Student: What is the target, and where does the binder sit on it?

Tutor: It is a bacterial DNA-binding transcriptional regulator of the PadR family. The site spans helices, a connecting loop and an arginine-rich strand.

Student: The target sequence, possibly one domain of the protein, is: MREFLRGAVRLHILHHAAEQEIHGAWMTEELARHGYAISPGTLYPTLHRLEAEGLLTSEQRTVDGRVRRVYRATEAGRAALAEDRRALAELARELLPDLD

The starting antibody Fv is: VH: QVQLVQSGAEVKKPGASVKVSCKASGYTFTSHGINWMRQAPGQGLEWMGWIGTKYGYPKYADKFQGRVTFTLDTSISTAYMELSRLRSDDTAVYYCARHNHFDFSLDYWGQGTLVTVSS VL: DVVMTQSPLSLPVTLGQPASISCRSSQSLEDDDGISYLHWYLQKPGQSPQLLIYKASNRASGVPDRFSGSGSGTDFTLKISRVEAEDVGVYYCMQSFFDQPTFGQGTKLEIK

Computed backbone of the complex, before any changes:
Amino acid sequence: MREFLRGAVRLHILHHAAEQEIHGAWMTEELARHGYAISPGTLYPTLHRLEAEGLLTSEQRTVDGRVRRVYRATEAGRAALAEDRRALAELARELLPDLD
Amino acid sequence: QVQLVQSGAEVKKPGASVKVSCKASGYTFTSHGINWMRQAPGQGLEWMGWIGTKYGYPKYADKFQGRVTFTLDTSISTAYMELSRLRSDDTAVYYCARHNHFDFSLDYWGQGTLVTVSS
Amino acid sequence: DVVMTQSPLSLPVTLGQPASISCRSSQSLEDDDGISYLHWYLQKPGQSPQLLIYKASNRASGVPDRFSGSGSGTDFTLKISRVEAEDVGVYYCMQSFFDQPTFGQGTKLEIK
């Protein structure tokens, strides 16, 4: 169960980062709204790891008078998201056949 | 208005279990997690763990892992904490509190439930 | 484990005078965007704790403006500009930056 939830968090991060620039505080709030038990102190290392894997890139920017680190998906990140979405769809078809 | 109402005081013998309820009202129950804390007489606050109310996934403080279980009944907006193999040093007031998903504070607290463990 | 250390542990204050409570964290509570996940609670005699300050410096709804919070990273301060009788109780800081939230030991404020 814990491993599945980690995968769901990865998917959420890649999905949002592919659609828009995100910053960590926003992402922690978004995940908490969905009931995921992830703290800022766990989320930030996850973002850093995805960047080290080449799936995200980041830069520092001034937003509303405050310096923030913003993340976005790379081409590799978008490809990983597409692969993850296909795997999820296949699993859902096998495990949840009534969703057709 | 947001309100958390807990079950009444309990007296238990060592080795027993206790189950405390926390009924939420005034907000969408599945939008905010529930934390559990305790406070021994004359002592400070101690975090016991948290449960996400959308999926019911708990996280326990290391000290309580294996003795505490958090559950939910979302149909009546209620969270439960069960502590097993009670000892006299488990005597405390037990609190539930709402996790605010915007600021990660504990913004609303239940009134507390005194659990006394004595032989 | 993240240790939260409050000082003083006992704080007698004359009515109408200022009060100041310190909270130090063994690890930084600051995110990449400069936000510190440090909160202050007051537990009045015989009551549940109530939120006073969230994210270091933001007053919770209904909290009088004589309460203010400051600090970032590892060092935080709660100030009461003029202590009133209703301010008596135990003050706790709490961090929610890490997976296991932790509280300070508490500071008992009382009128001398």

How should I read the results?

Tutor: Structures and outcomes alike are computed, with every verdict coming from a predicted interface and none from an experiment. Each mutant is compared with the reference, the best design so far. Binder residues are tagged HC or LC for heavy or light chain; untagged residues are the target's. Numbering is sequential along each chain.

Student: What happens with LC I35L and LC D99S?

Tutor: This mutant is predicted to bind worse. In the reference, LC Ile35 in CDR-L1 only grazes Ala25 and Arg68, while LC Asp99 in CDR-L3 hydrogen-bonds to Ser39 and Thr42. A shorter, uncharged serine may not reach both hydroxyls, but the mutant has no reliable pose to check.

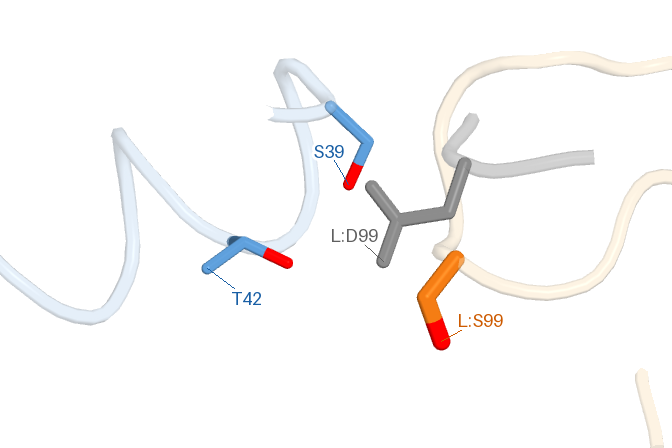
LC D99S beside target Ser39 and Thr42, with the old side chain gray, the new one orange and target residues blue. The close-ups each come from a single predicted structure, whose polar contacts are dashed; the text goes by what most predictions agree on, which may be fewer bonds.

Student: And HC W50Y with LC D33T?

Tutor: Predicted affinity is lower. HC Trp50 in CDR-H2 rests against Tyr36 and Ala37. LC Asp33 in CDR-L1 forms a salt bridge with Arg68 and a hydrogen bond to the Arg69 backbone. Either the smaller ring or the missing charge could matter; the new contacts are uncertain.

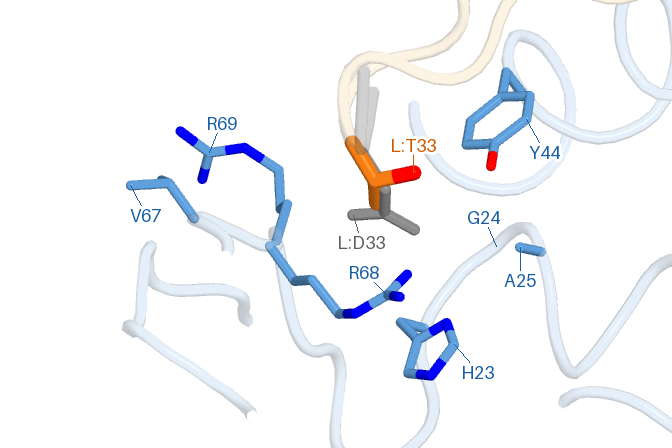
LC D33T laid onto the reference pose, near target Arg68 and Arg69.

Student: What about HC H101S with LC D33A, G34D and F97L?

Tutor: Together they are predicted to be deleterious. In the reference, HC His101 in CDR-H3 touches Ala32 and Arg33, and LC Phe97 in CDR-L3 covers Pro40 and Gly41. Both rings go, and a negative charge moves from LC position 33 to 34, where glycine only skims Arg66. Without a dependable pose, these effects cannot be traced.

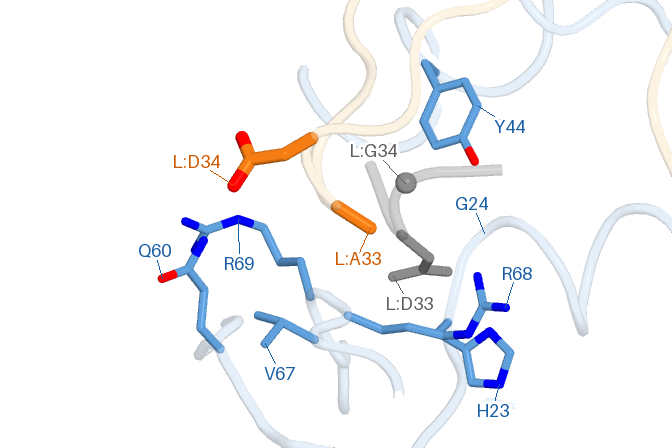
LC D33A and G34D near target Val67, Arg68 and Arg69.

Student: How do HC Y55F and LC D32P fare?

Tutor: They are predicted to be neutral, so the reference stays. HC Tyr55 in CDR-H2 brushes His34, whereas phenylalanine leans on Tyr36. LC Pro32 keeps the aspartate's contact with Tyr44 but gives up hydrogen bonds to His48 and Tyr71. Those bonds may be dispensable, or the new packing may offset their loss.

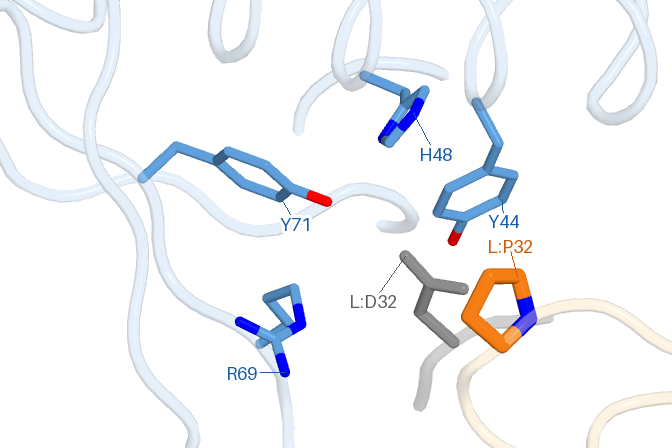
LC D32P with target Tyr44, His48 and Tyr71.

Student: What do LC D33M and LC D99Y do?

Tutor: Predicted affinity decreases. Bulkier, uncharged side chains replace the aspartate facing Arg68 and the one bonding to Ser39 and Thr42. These polar patches plausibly prefer compact carboxylates, although the mutant cannot be placed with confidence.

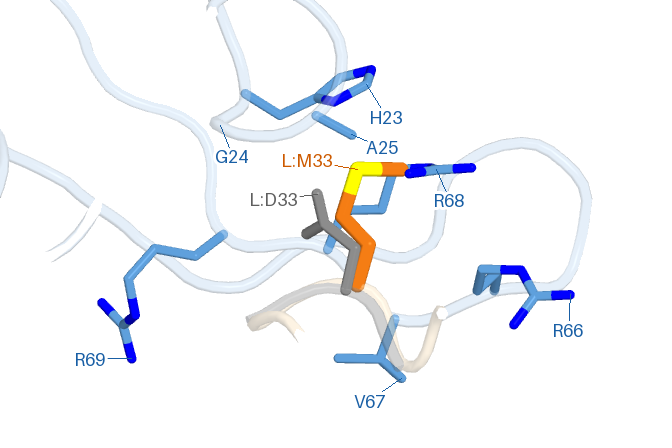
LC D33M laid onto the reference pose, near target Arg66, Arg68 and Arg69.

Student: And HC Y55H with LC I35D?

Tutor: This mutant is predicted to bind better and becomes the reference. HC His55 hydrogen-bonds to the His34 backbone and touches Gly35, where tyrosine makes little contact. LC Asp35 replaces a marginal hydrophobic contact with a salt bridge to Arg66. Nearby, LC Asp33 gains a backbone hydrogen bond to Arg66, and LC Asp32 reaches Arg69. Another acid seems to suit the basic strand, though either substitution could supply the gain.

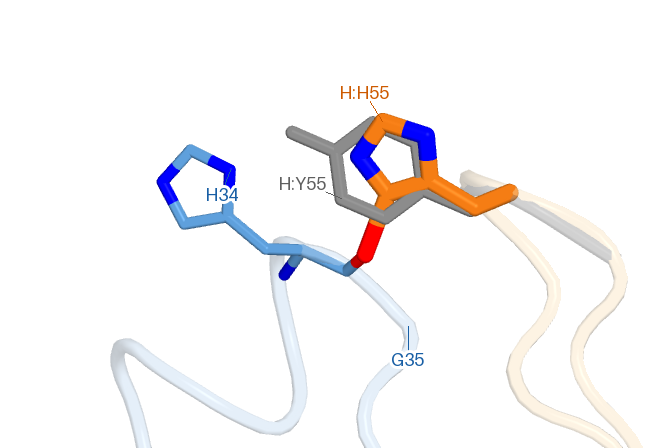
HC Y55H by target His34 and Gly35, with the old binder laid onto the new pose.

Student: What about HC F102T and F104N with LC D33Q and F97I?

Tutor: Predicted affinity is far lower. Three aromatic contacts of the reference are altered: HC Phe102 on Glu29, HC Phe104 on Thr28 and Pro40, and LC Phe97 on Pro40 and Gly41. LC Asp33 also gives up its charge beside Arg68. No trustworthy pose emerges, but stripping the rings from around Pro40 may contribute.

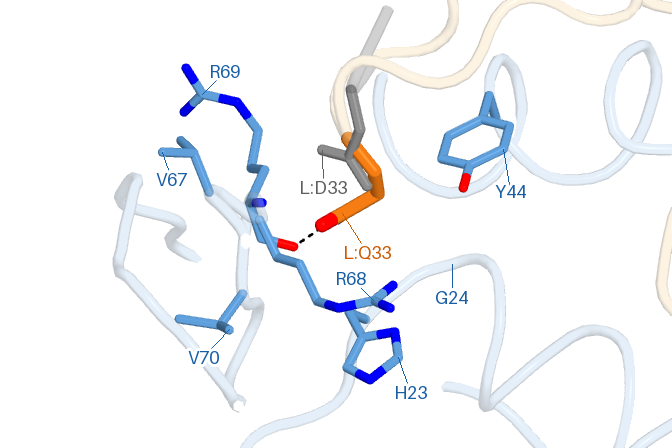
LC D33Q near target Val67, Arg68 and Arg69.

Student: How about HC H101F and HC F102K?

Tutor: Predicted affinity increases, and both are carried forward. In the previous reference, both CDR-H3 residues lie against Glu29. Now HC Phe101 sits on Ala32 and Arg33, while HC Lys102 keeps the Glu29 contact and adds a salt bridge. HC Tyr57 also picks up Leu5. The pair appears to match this helix, offering a ring to its nonpolar surface and a positive charge to its acid.

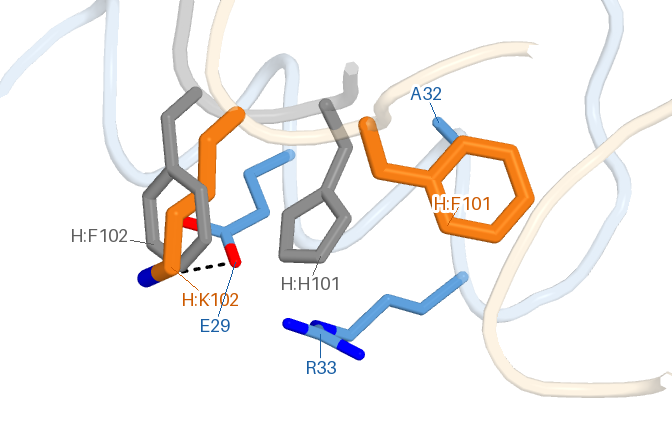
HC H101F and F102K with target Glu29, Ala32 and Arg33.

Student: What does LC Y37W do alone?

Tutor: It is predicted to be beneficial and joins the reference. Either ring at this CDR-L1 position contacts Pro40, but the larger indole may cover it better. Elsewhere, HC Phe104 gains Ala32 and HC Tyr57 gains Gly35, while LC Asp32 loses its Arg69 contact and Tyr71 hydrogen bond, so some benefit may be indirect.

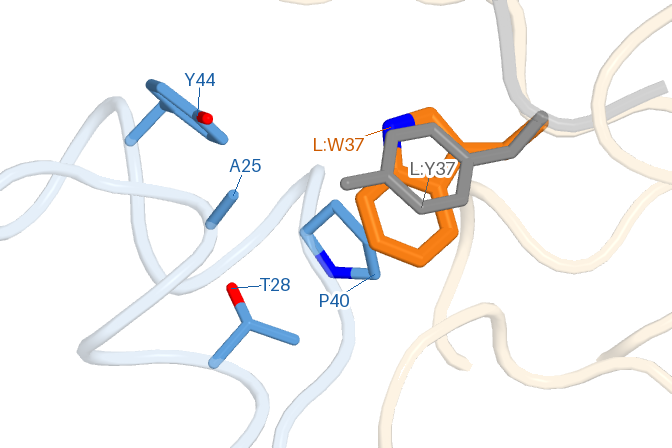
LC Y37W among target Thr28, Pro40 and Tyr44.

Student: And LC D33Y alone?

Tutor: That mutant is predicted to bind far worse. Tyrosine keeps the backbone bond to Arg66 and even hydrogen-bonds to Arg68, but loses the aspartate's bond to the Arg69 backbone. Farther off, HC Lys102 loses its salt bridge and HC Phe104 leaves Pro40. This suggests that a small acid fits against the strand, whereas a bulky ring disturbs the wider interface.

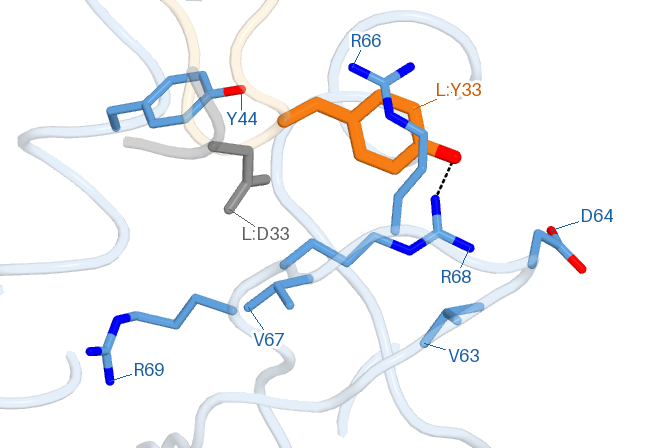
LC D33Y with target Arg66, Arg68 and Arg69.

Student: What follows from HC K54S and HC K102N?

Tutor: Predicted affinity decreases sharply. HC Ser54 in CDR-H2 gains a hydrogen bond to the His34 backbone, where lysine makes only glancing contact. However, HC Asn102 scarcely reaches Glu29, and HC Tyr57 loses Gly35. The lost salt bridge and packing at Glu29 probably outweigh the new hydrogen bonding.

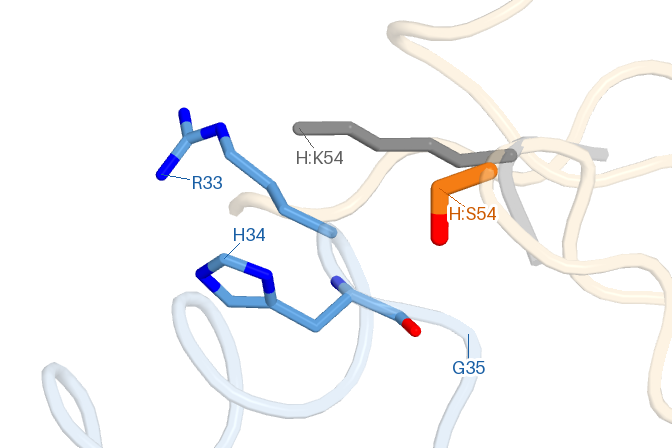
HC K54S beside target Arg33, His34 and Gly35.

Student: What about HC W50Y with LC D31N?

Tutor: The pair is predicted to be strongly deleterious. HC Tyr50 keeps Ala37 but loses Tyr36, while LC Asn31 retains the aspartate's packing and hydrogen bond with Tyr44. The Glu29 salt bridge also disappears, and LC Lys55 comes close to the similarly charged Arg66. Both substitutions look conservative, yet the smaller ring or the lost charge may shift how the binder sits.

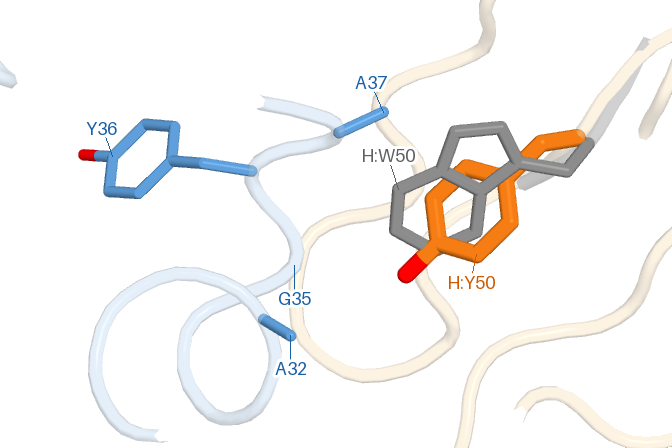
HC W50Y with target Tyr36 and Ala37.

Student: And HC F101W with LC D31M, F97N and D99H?

Tutor: Predicted affinity is much lower, and the pose is unresolved. The substitutions alter the ring on Ala32 and Arg33, remove one from Pro40 and Gly41, and replace the carboxylates bonding to Tyr44, Ser39 and Thr42. No single change can be blamed.

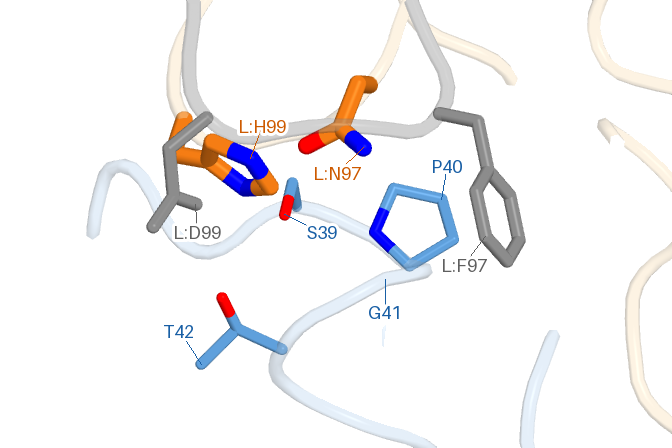
LC F97N and D99H laid onto the reference pose, by target Ser39, Pro40, Gly41 and Thr42.

Student: How do HC K102S and LC W37Y fare?

Tutor: The mutant is predicted to bind worse. HC Ser102 offers Glu29 a hydrogen bond in place of a salt bridge. LC Tyr37 still meets Pro40, but HC Phe104 loses Ala32, reversing a gain seen with tryptophan. Both substitutions may contribute.

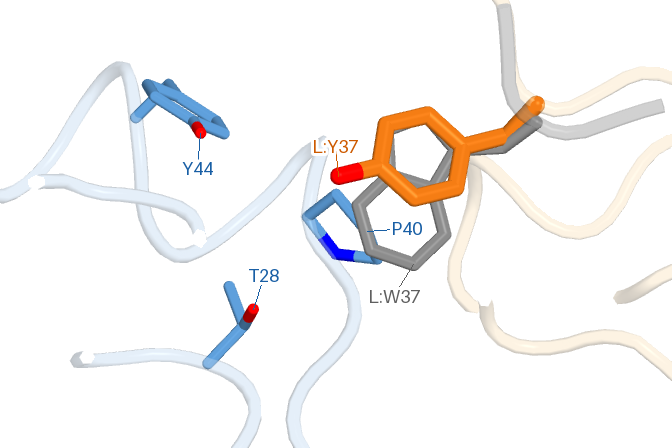
LC W37Y among target Thr28, Pro40 and Tyr44.

Student: What about HC W50V and F101W with LC D32L and F98T?

Tutor: This combination is predicted to bind far worse. Valine probably cannot span Tyr36 and Ala37 as HC Trp50 does, and leucine cannot make LC Asp32's hydrogen bond to His48. The ring facing Ala32 and Arg33 also grows, while LC Phe98 has only a faint Ser39 contact to lose. With no credible pose, the cause stays open.

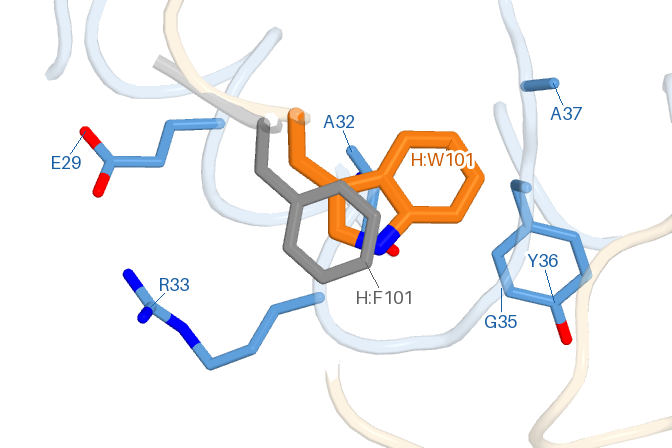
HC F101W near target Glu29, Ala32, Arg33 and Tyr36.

Student: And HC K54E and N100E with LC D32P and F98H?

Tutor: Predicted affinity is higher, making this the reference. Like their predecessors, HC Glu54 only skims Arg33 and His34, HC Glu100 has no stable target contact, and LC His98 grazes Ser39. LC Pro32 keeps Tyr44 but drops the His48 bond. HC Trp50 gains Ala32, while LC Phe97 loses a backbone bond to Ser39. These contacts do not explain the gain; longer-range electrostatics or a stiffer CDR-L1 might.

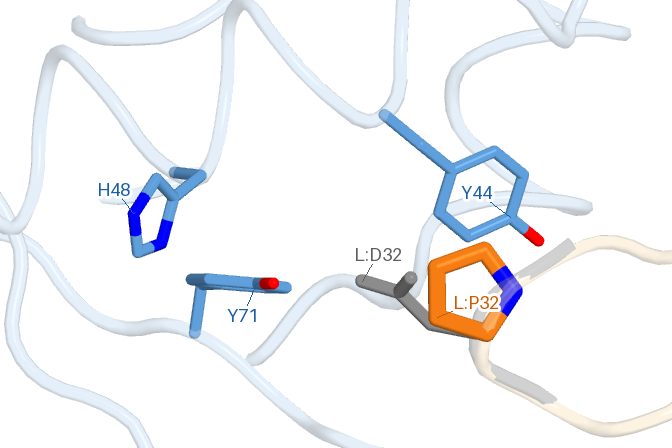
LC D32P beside target Tyr44, His48 and Tyr71.

Student: What does HC F101W do alone?

Tutor: It is predicted to be deleterious. Tryptophan keeps Ala32 and Arg33 and adds Glu29, and HC Lys102 is no longer close to the like charge of Arg33. Yet HC Trp50 loses Ala32, so the larger ring may crowd this patch.

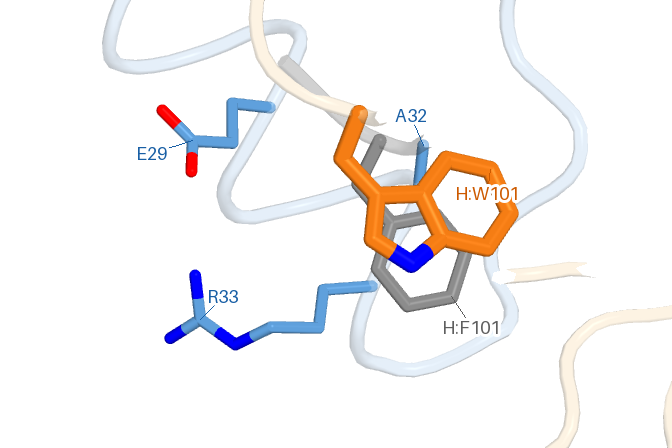
HC F101W with target Glu29, Ala32 and Arg33.

Student: Which design is best overall?

Tutor: The one carrying HC K54E, Y55H, N100E, H101F and F102K with LC D32P, I35D, Y37W and F98H. It is predicted to bind far better than the start, with a confidently modelled interface. Its sequence is: VH: QVQLVQSGAEVKKPGASVKVSCKASGYTFTSHGINWMRQAPGQGLEWMGWIGTEHGYPKYADKFQGRVTFTLDTSISTAYMELSRLRSDDTAVYYCARHEFKDFSLDYWGQGTLVTVSS VL: DVVMTQSPLSLPVTLGQPASISCRSSQSLEDPDGDSWLHWYLQKPGQSPQLLIYKASNRASGVPDRFSGSGSGTDFTLKISRVEAEDVGVYYCMQSFHDQPTFGQGTKLEIK

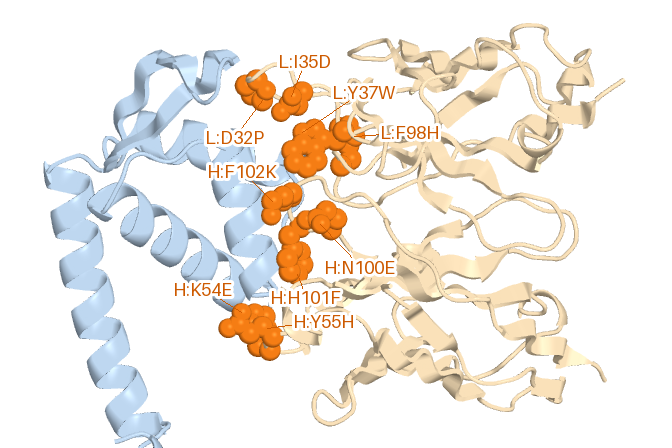
The whole final complex, target pale blue and binder pale orange, with side chains that differ from the start as orange spheres.

Student: So what does this target want from a binder?

Tutor: The predictions favor aromatic packing flanked by matched polar groups. HC Trp50 covers Ala32, Tyr36 and Ala37, and HC Phe101 meets Ala32 and Arg33. HC Phe104, LC Trp37 and LC Phe97 surround Pro40. Aspartates at LC 33 and 35 suit the strand bearing Arg66 and Arg68, those at LC 31 and 99 engage the hydroxyls of Tyr44, Ser39 and Thr42, and HC Lys102 pairs with Glu29. LC position 32 tolerates proline.

Single substitutions argue against tyrosine at LC 33 and tryptophan at HC 101, and favor tryptophan over tyrosine at LC 37. Less directly, the combined mutants argue against shrinking HC Trp50, removing the rings around Pro40, or neutralizing HC Lys102 or the aspartates at LC 31, 33 and 99.